# Mutating a helical minibinder against a sesame repeat protein

Our target, a pentatricopeptide repeat-containing protein from Sesamum, or possibly one domain of it, has this sequence: MSSPKNLNTAAARILHLLATRCETPSHLHQILAQLLIQNLRSDTTVAHRFITACHSLNLLSSAAFPLYINNLTTPHTFVCNTLLKAFSHSSAPQKSPIIYSYMHRNAISVNNYSFPFVLKALADLKLVKEGTNVPLELVA

Our starting design is a 70-residue minibinder: DEEEKEEVEEEIEEGFKGGTPEEYIKYFKKQIKKYEKKKNKSKREKLILKILKRRLEVAKEFYKYLKKLN

A model of the two together, with the target as the first chain:
């Protein structure tokens, strides 16, 4: 078993980089590489900060979504809820109901924070549908 | 105007700690009845009611979709 102390040190370094050195997509991708090398994908604090940085840089769809929403591993409920919230407040709100359906298919526990974010996204999409004719069934 | 809508939406999203779609639908119905009973609603309360009604409609539609997945 690897030392927990080494993982905590690497997590602290990644969190510091996300807070202080993540101003461009290039910086974010470099931090992503370190996150993967250090096997910190499952760390919920790192995930939250990484998703927040992706949101600020408009990289939710290109970096955050494929990192966590995949066939290889399933993220913790907290990470999924972080994504649900971030996408609901982004230019790609259609990802939130997709993530909720992913949670359902993969038996990831939903809680009191999961459904409201999806409802915001769907309400916004329904308003766009009324103006642009985008059907709700396509978000699944 | 758009800033106020976003503030109200966040308030509604954080105002109920249920977990299931059924619990949220029941909550929205209860809150809608509460606001509809008020004789003199403020501009903010009228906005809250409008958003609650929209959330209820969307919740019912998405709940039907989720039931099809089972």
């Amino acid at each position: 078993m690897s030392s927990p102390k080494n993982l905590n040190t690497a997590a602290a370094r990644i969190l510091h980089l996300l807070a202080t050195r993540c101003e461009t997509p290039s910086h974010l991708h470099q931090i992503l590489a370190q996150l993967l090398i250090q096997n910190l994908r499952s760390d919920t604090t790192v995930a939250h900060r990484f998703i927040t940085a992706c949101h600020s840089l408009n990289l939710l769809s290109s970096a955050a979504f494929p990192l966590y929403i995949n066939n290889l591993t399933t993220p913790h409920t907290f990470v999924c809820n972080t994504l649900l919230k971030a996408f609901s407040h982004s230019s790609a709100p259609q990802k939130s109901p997709i993530i909720y359906s992913y949670m359902h298919r993969n038996a990831i526990s939903v809680n009191n924070y999961s459904f409201p974010f999806v409802l915001k996204a769907l309400a916004d999409l329904k308003l766009v549908k009324e103006g642009t004719n985008v059907p709700l069934e396509l978000v699944a | 105007d758009e800033e106020e809508k976003e503030e109200v939406e966040e308030e509604i999203e954080e105002g109920f700690k249920g977990g299931t779609p059924e619990e949220y639908i029941k909550y929205f119905k209860k809150q809608i009845k509460k606001y509809e009973k008020k004789k003199n609603k403020s501009k903010r309360e009228k906005l809250i009611l409008k958003i609650l009604k929209r959330r209820l409609e969307v919740a019912k539609e998405f709940y039907k979709y989720l039931k099809k997945l089972n």

The site is mostly helical. Target residues Phe115, Pro116, Val118, Leu119 and Leu122 form a hydrophobic patch, with Asn112 and Tyr113 in an adjoining loop and charged residues such as Lys120, Asp124 and Lys126 nearby. Throughout, numbers up to 70 refer to the binder and higher ones to the target.

Every structure and binding effect here comes from computation, with no experiment behind it. We compare each variant with the baseline, the best design up to that point.

## The first helix and its neighbors across the interface

We begin with Glu10 to Gly, in the binder's first helix, where the glutamate has no lasting contact with the target. The variant is expected to be a weaker binder. Glycine makes no steady contact either, and Arg54 leaves target Lys126. Glycine's flexibility may destabilize the helix, which would matter even away from the interface.

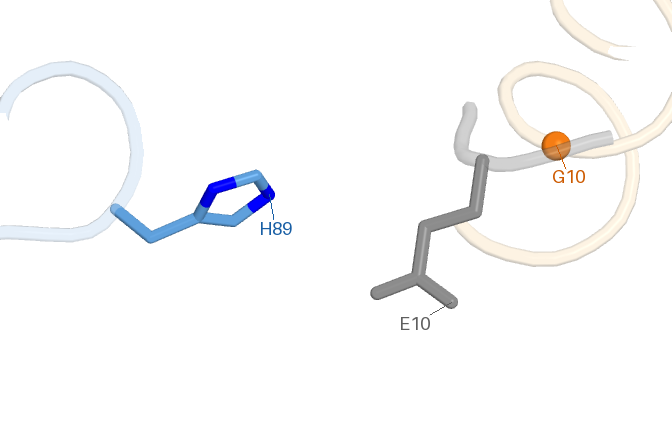
Glu10 to Gly near target His89, with the old side chain in gray, the new residue in orange and the target in blue. In every panel, a dashed line is a polar contact in that particular model; the text goes by what most predictions agree on, which may be fewer bonds.

Next we combine Glu9 to Tyr, Val58 to Asp and Glu61 to Met. The glutamates form salt bridges with Lys120 and Lys126 respectively, while Val58, in the third helix, rests against Leu122 and Ala123. The combination is predicted to be deleterious, and the variant cannot be placed reliably on the target. Removing salt bridges and pushing a charge toward a hydrophobic surface are both plausible costs, but we cannot separate them.

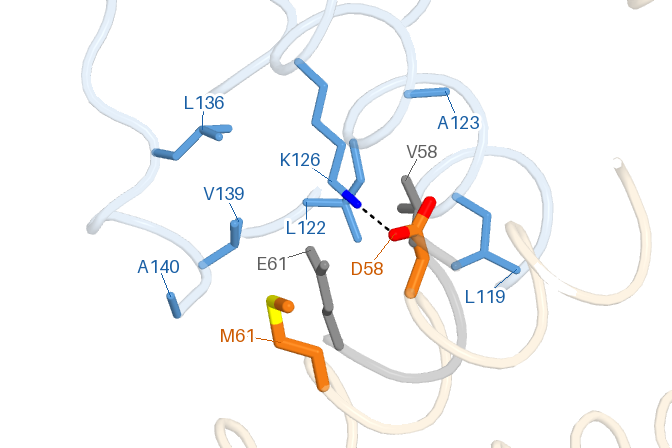
Val58 to Asp and Glu61 to Met, with target residues including Leu122, Ala123 and Lys126.

Now take Glu13 to Arg, at a first-helix position lying against Pro116 and Lys120. The mutation is predicted to be neutral. Arginine reaches Tyr113, Pro116 and Phe117, and binder Phe16 engages Asn112, but Glu9 loses its salt bridge to Lys120. These changes may roughly cancel, and we keep the starting design.

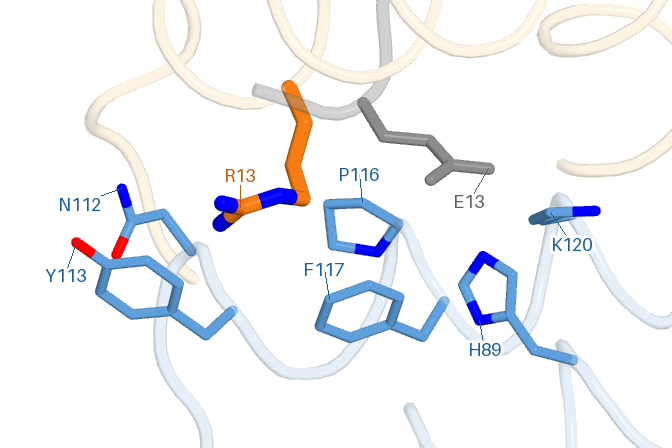
Glu13 to Arg, with target Tyr113, Pro116, Phe117 and Lys120.

Another variant joins Glu10 to Arg, Arg55 to Phe and Phe62 to Ile. Glu10 is free of the target, Arg55 lies along Leu119 and Lys120, and Phe62 nestles among Pro97, Tyr100, Phe115, Val118 and Leu122. The result is a predicted loss, with no trustworthy bound arrangement. Giving up the well-surrounded ring at 62 is a reasonable suspect, though any of these mutations could contribute.

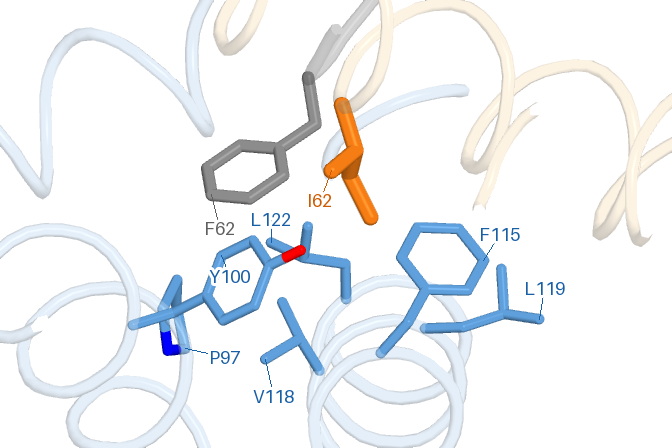
Phe62 to Ile, with target Pro97, Tyr100, Phe115, Val118, Leu119 and Leu122.

## Around target Phe115, Pro116 and Leu119

In the second helix, Tyr24 covers Phe115 and Pro116 and hydrogen-bonds to the backbone of Asn112. We try Tyr24 to His, and predicted binding is essentially unchanged. Histidine keeps the ring contacts without the hydrogen bond, suggesting that a flat ring matters more here than the hydroxyl.

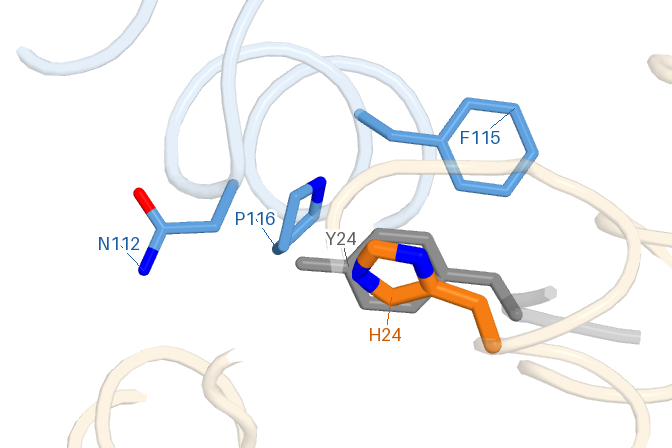
Tyr24 to His, with target Asn112, Phe115 and Pro116.

Consider Glu13 to Arg together with Phe16 to Pro and Arg55 to Tyr. In the baseline, Glu13 touches Pro116 and Lys120, Phe16 sits in a loop without a steady partner, and Arg55 meets Leu119 and Lys120. This variant is expected to be a much stronger binder, and all three mutations enter the baseline.

Arg13 now lies across Pro116, Leu119 and Lys120, Tyr55 covers Leu119 and Ala123, and Leu66 gains Ser101 and His104. Tyrosine plausibly suits this nonpolar surface, while proline, which has no persistent target contact, may stiffen the loop. This variant alone cannot apportion the credit.

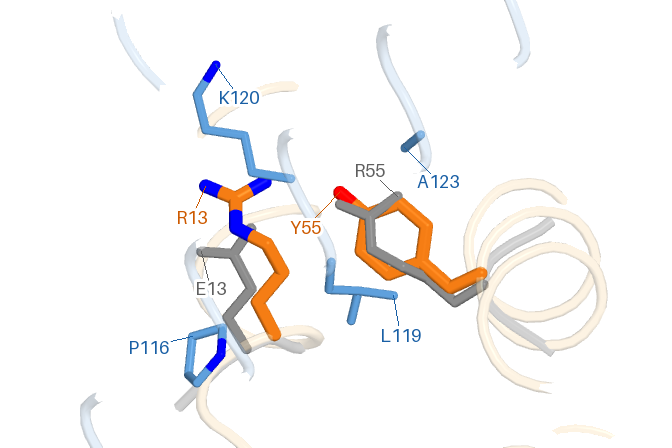
Glu13 to Arg and Arg55 to Tyr, with the old binder laid onto the new pose beside target Pro116, Leu119, Lys120 and Ala123.

Tyr55 to Leu replaces the ring over Leu119 and Ala123 with a branched side chain. We get a predicted loss. Leucine only grazes those residues, so hydrophobicity without tyrosine's reach and breadth seems insufficient.

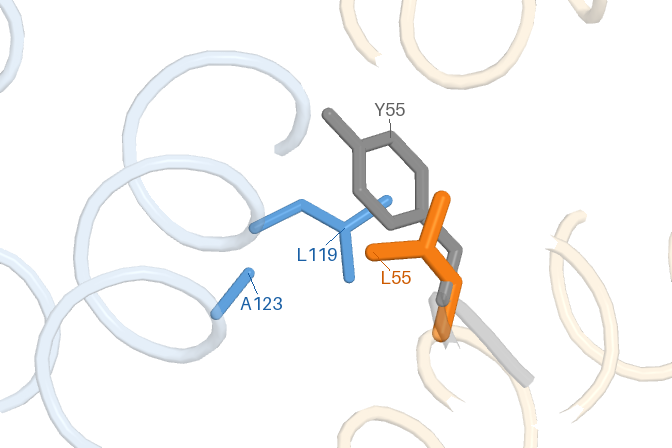
Tyr55 to Leu, with target Leu119 and Ala123.

In this baseline, Tyr24 contacts Phe115, Pro116 and Leu119, with no hydrogen bond to Asn112. Tyr24 to Phe is predicted to be neutral. Phenylalanine preserves the same contacts, consistent with an idle hydroxyl, and the baseline keeps tyrosine.

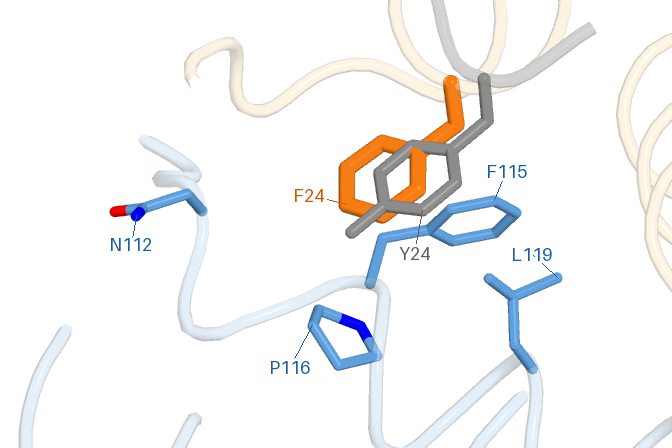
Tyr24 to Phe, with target Asn112, Phe115, Pro116 and Leu119.

## The end of the third helix

Leu69 to Glu puts a charge near the binder's C-terminus, where leucine leans on Ser101. The prediction shows no real gain or loss. Glutamate forms a salt bridge with Arg105 and Phe62 gains Leu138, while Tyr55 slips off Leu119. A salt bridge at an exposed edge may be worth little because water competes for both charges. Leu69 stays.

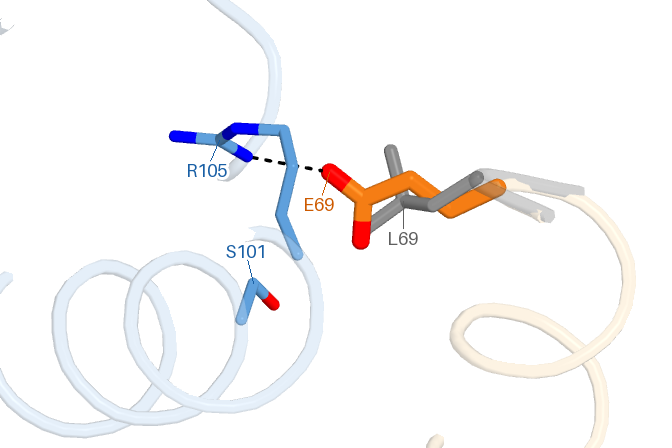
Leu69 to Glu, with target Ser101 and Arg105.

## The hydrophobic patch and its rim

Tyr24 to Trp enlarges the ring that sits against Phe115, Pro116 and Leu119. This is predicted to be deleterious. Tryptophan retains Phe115 and Pro116 but not Leu119, and Arg13 loses Leu119 and Lys120. The bulkier ring probably shifts the fit, and new salt bridges from Lys5, Glu6 and Glu9 apparently do not compensate.

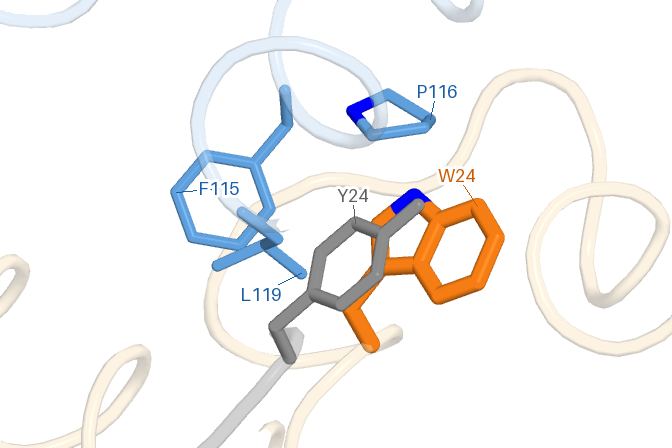
Tyr24 to Trp, with target Phe115, Pro116 and Leu119.

With Tyr24 to Ile, we remove the ring from that same surface. The variant is expected to be a weaker binder. Isoleucine reaches only Phe115, and Tyr55 also loses Leu119. Taken together, the substitutions suggest that position 24 suits a single flat ring.

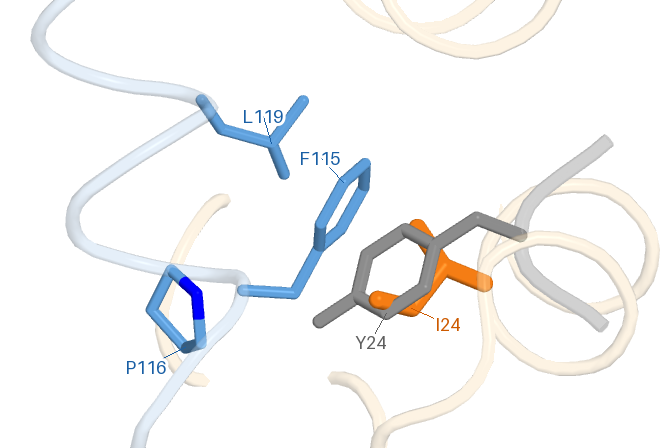
Tyr24 to Ile, with target Phe115, Pro116 and Leu119.

Arg13 to Glu restores the starting residue where arginine spans Pro116, Leu119 and Lys120. The predicted loss is large. Glutamate still meets Pro116 and Lys120 but falls short of Leu119, so arginine's length may outweigh any attraction between glutamate and the lysine. Arginine was neutral in the starting design, so its value appears to depend on Pro16, Tyr55 or both.

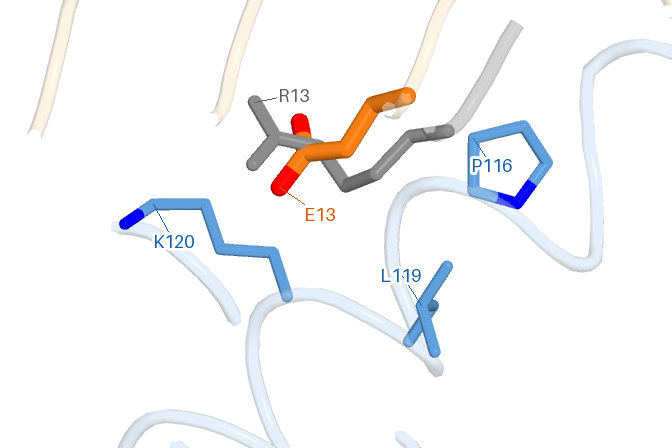
Arg13 to Glu, with target Pro116, Leu119 and Lys120.

Early in the second helix, Pro21 touches Tyr100 and Phe115. For Pro21 to Phe, the outcome is a predicted loss. Phenylalanine has the same partners, but binder Phe62 loses contact with Phe115. The added ring may crowd its neighbor, and proline may also help start the helix.

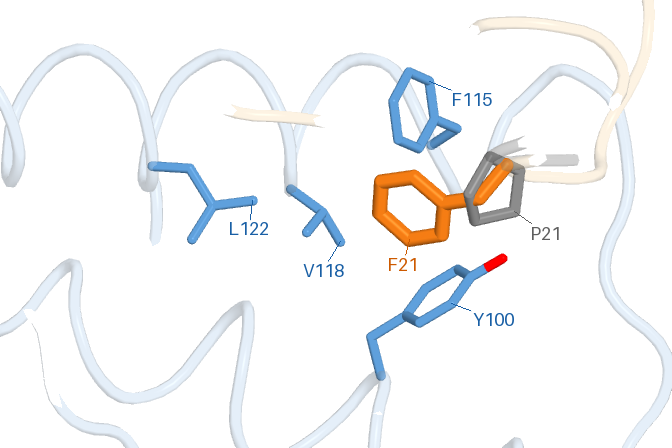
Pro21 to Phe, with target Tyr100, Phe115, Val118 and Leu122.

Ala59 to Gly removes a third-helix methyl group that contacts Phe115. The mutation is predicted to be beneficial, and Gly59 joins the baseline. Glycine itself only brushes Phe115 and Leu119, but the surroundings rearrange. Lys5 pairs with Asp124, Glu9 pairs with Lys120, and Arg13 moves to Phe117 from Leu119 and Lys120, while Tyr24 also lets go of Leu119. Perhaps the extra room lets the binder settle differently, enough to repay glycine's usual cost in a helix.

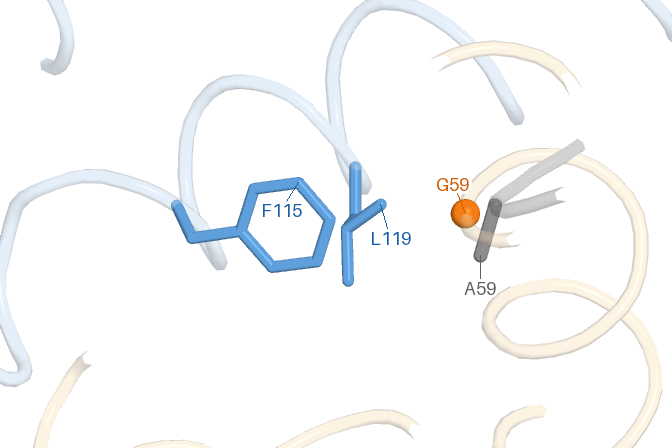
Ala59 to Gly, with target Phe115 and Leu119.

Gly59 to Glu introduces a charged side chain at that spot facing Phe115 and Leu119. The variant is expected to be a far weaker binder, and its position on the target becomes uncertain. There is probably little room for glutamate, and little to satisfy its charge.

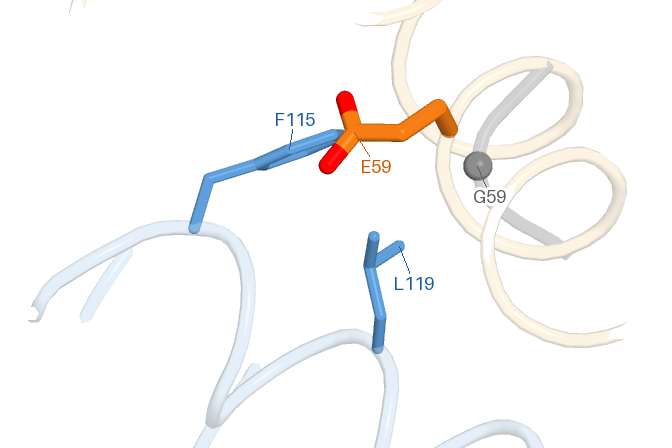
Gly59 to Glu, with the variant laid onto the earlier design's pose beside target Phe115 and Leu119.

Tyr55 now contacts Leu119, Lys120 and Ala123, and we try Tyr55 to Arg, the starting residue. This is predicted to be deleterious. Arginine keeps Leu119 and Lys120 but misses Ala123, and the bridge from Lys5 to Asp124 disappears. A flexible, positive side chain beside Lys120 is likely a poorer cover than a ring.

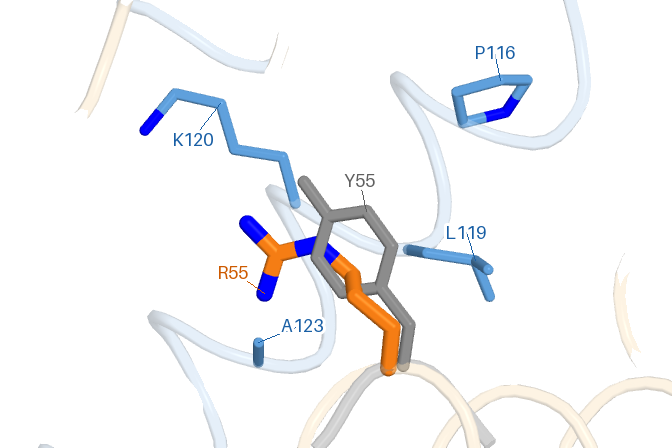
Tyr55 to Arg, with target Pro116, Leu119, Lys120 and Ala123.

We revisit Tyr24 to Phe with Gly59 present. Here the tyrosine touches Asn112, Phe115 and Pro116 and again hydrogen-bonds to the Asn112 backbone. The result is a predicted gain, and Phe24 is carried forward.

The ring keeps its partners without the hydrogen bond. Elsewhere, Glu10 gains a hydrogen bond to Tyr113, while Lys5 loses Asp124 and Tyr55 loses Ala123. These contacts do not clearly explain the gain, but a previously neutral mutation evidently deserves another look when its surroundings change.

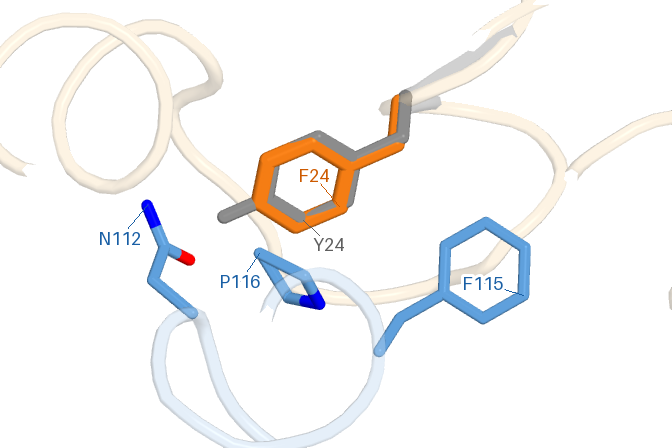
Tyr24 to Phe, with target Asn112, Phe115 and Pro116.

On the Phe24 baseline, we repeat Tyr55 to Arg, with the tyrosine resting on Leu119 and Lys120. This time we see a large predicted loss. Arginine touches the same residues, but Glu10 loses its hydrogen bond to Tyr113, Arg13 loses its backbone hydrogen bond to Asn112, and Glu9 approaches the like-charged Asp124. The tyrosine ring may therefore help hold the first helix in a favorable position on the target.

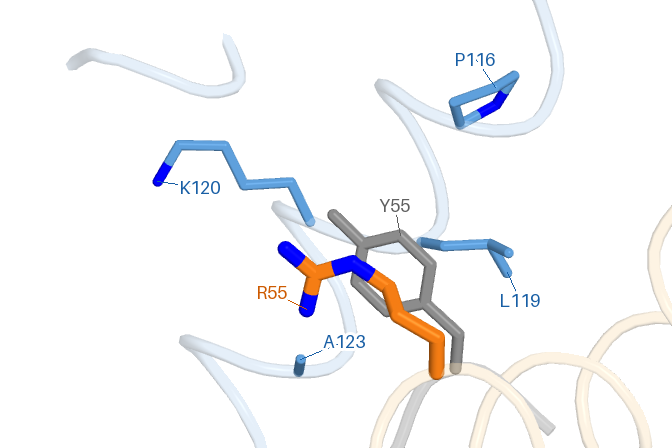
Tyr55 to Arg, with target Pro116, Leu119, Lys120 and Ala123.

## The whole interface

The best design carries Glu13 to Arg, Phe16 to Pro, Tyr24 to Phe, Arg55 to Tyr and Ala59 to Gly. It is expected to be a much stronger binder than the start, and its interface is modelled with confidence.

Its sequence is: DEEEKEEVEEEIREGPKGGTPEEFIKYFKKQIKKYEKKKNKSKREKLILKILKRYLEVGKEFYKYLKKLN

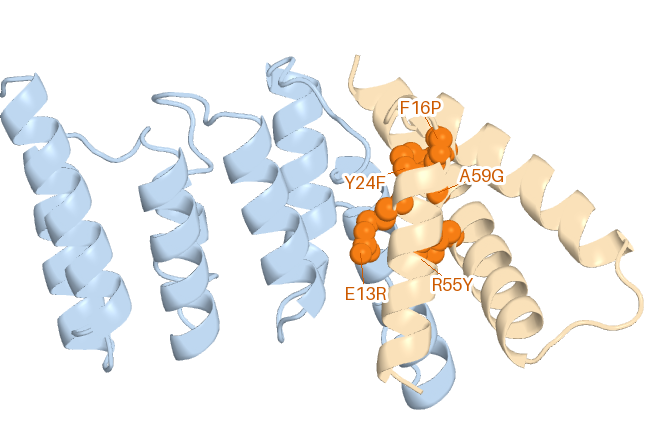
The final complex, with the target in pale blue, the binder in pale orange and the side chains that differ from the start as orange spheres.

What does this target want? The predictions favor covering its hydrophobic patch with well-fitted rings: phenylalanine at binder position 24 over Phe115 and Pro116, and tyrosine at 55 over Leu119 and Lys120. Between the larger side chains they favor compact residues, proline at 21 and glycine at 59. Phe62 and Val58 complete the cover, although neither was tested alone.

At the rim, the predictions favor arginine at 13, reaching Tyr113, Pro116 and Phe117, in a design that also has Pro16 and Tyr55. The modelled interface is edged by hydrogen bonds to Asn112 and Tyr113, and by binder glutamates paired with Lys120 and Lys126, though extra salt bridges do not guarantee a predicted gain.

The predictions argue against glutamate at 59 or a return to it at 13, leucine or arginine at 55, tryptophan or isoleucine at 24, phenylalanine at 21 and glycine at 10. Above all, they favor side chains sized to fit their place on the patch, judged alongside the mutations already present.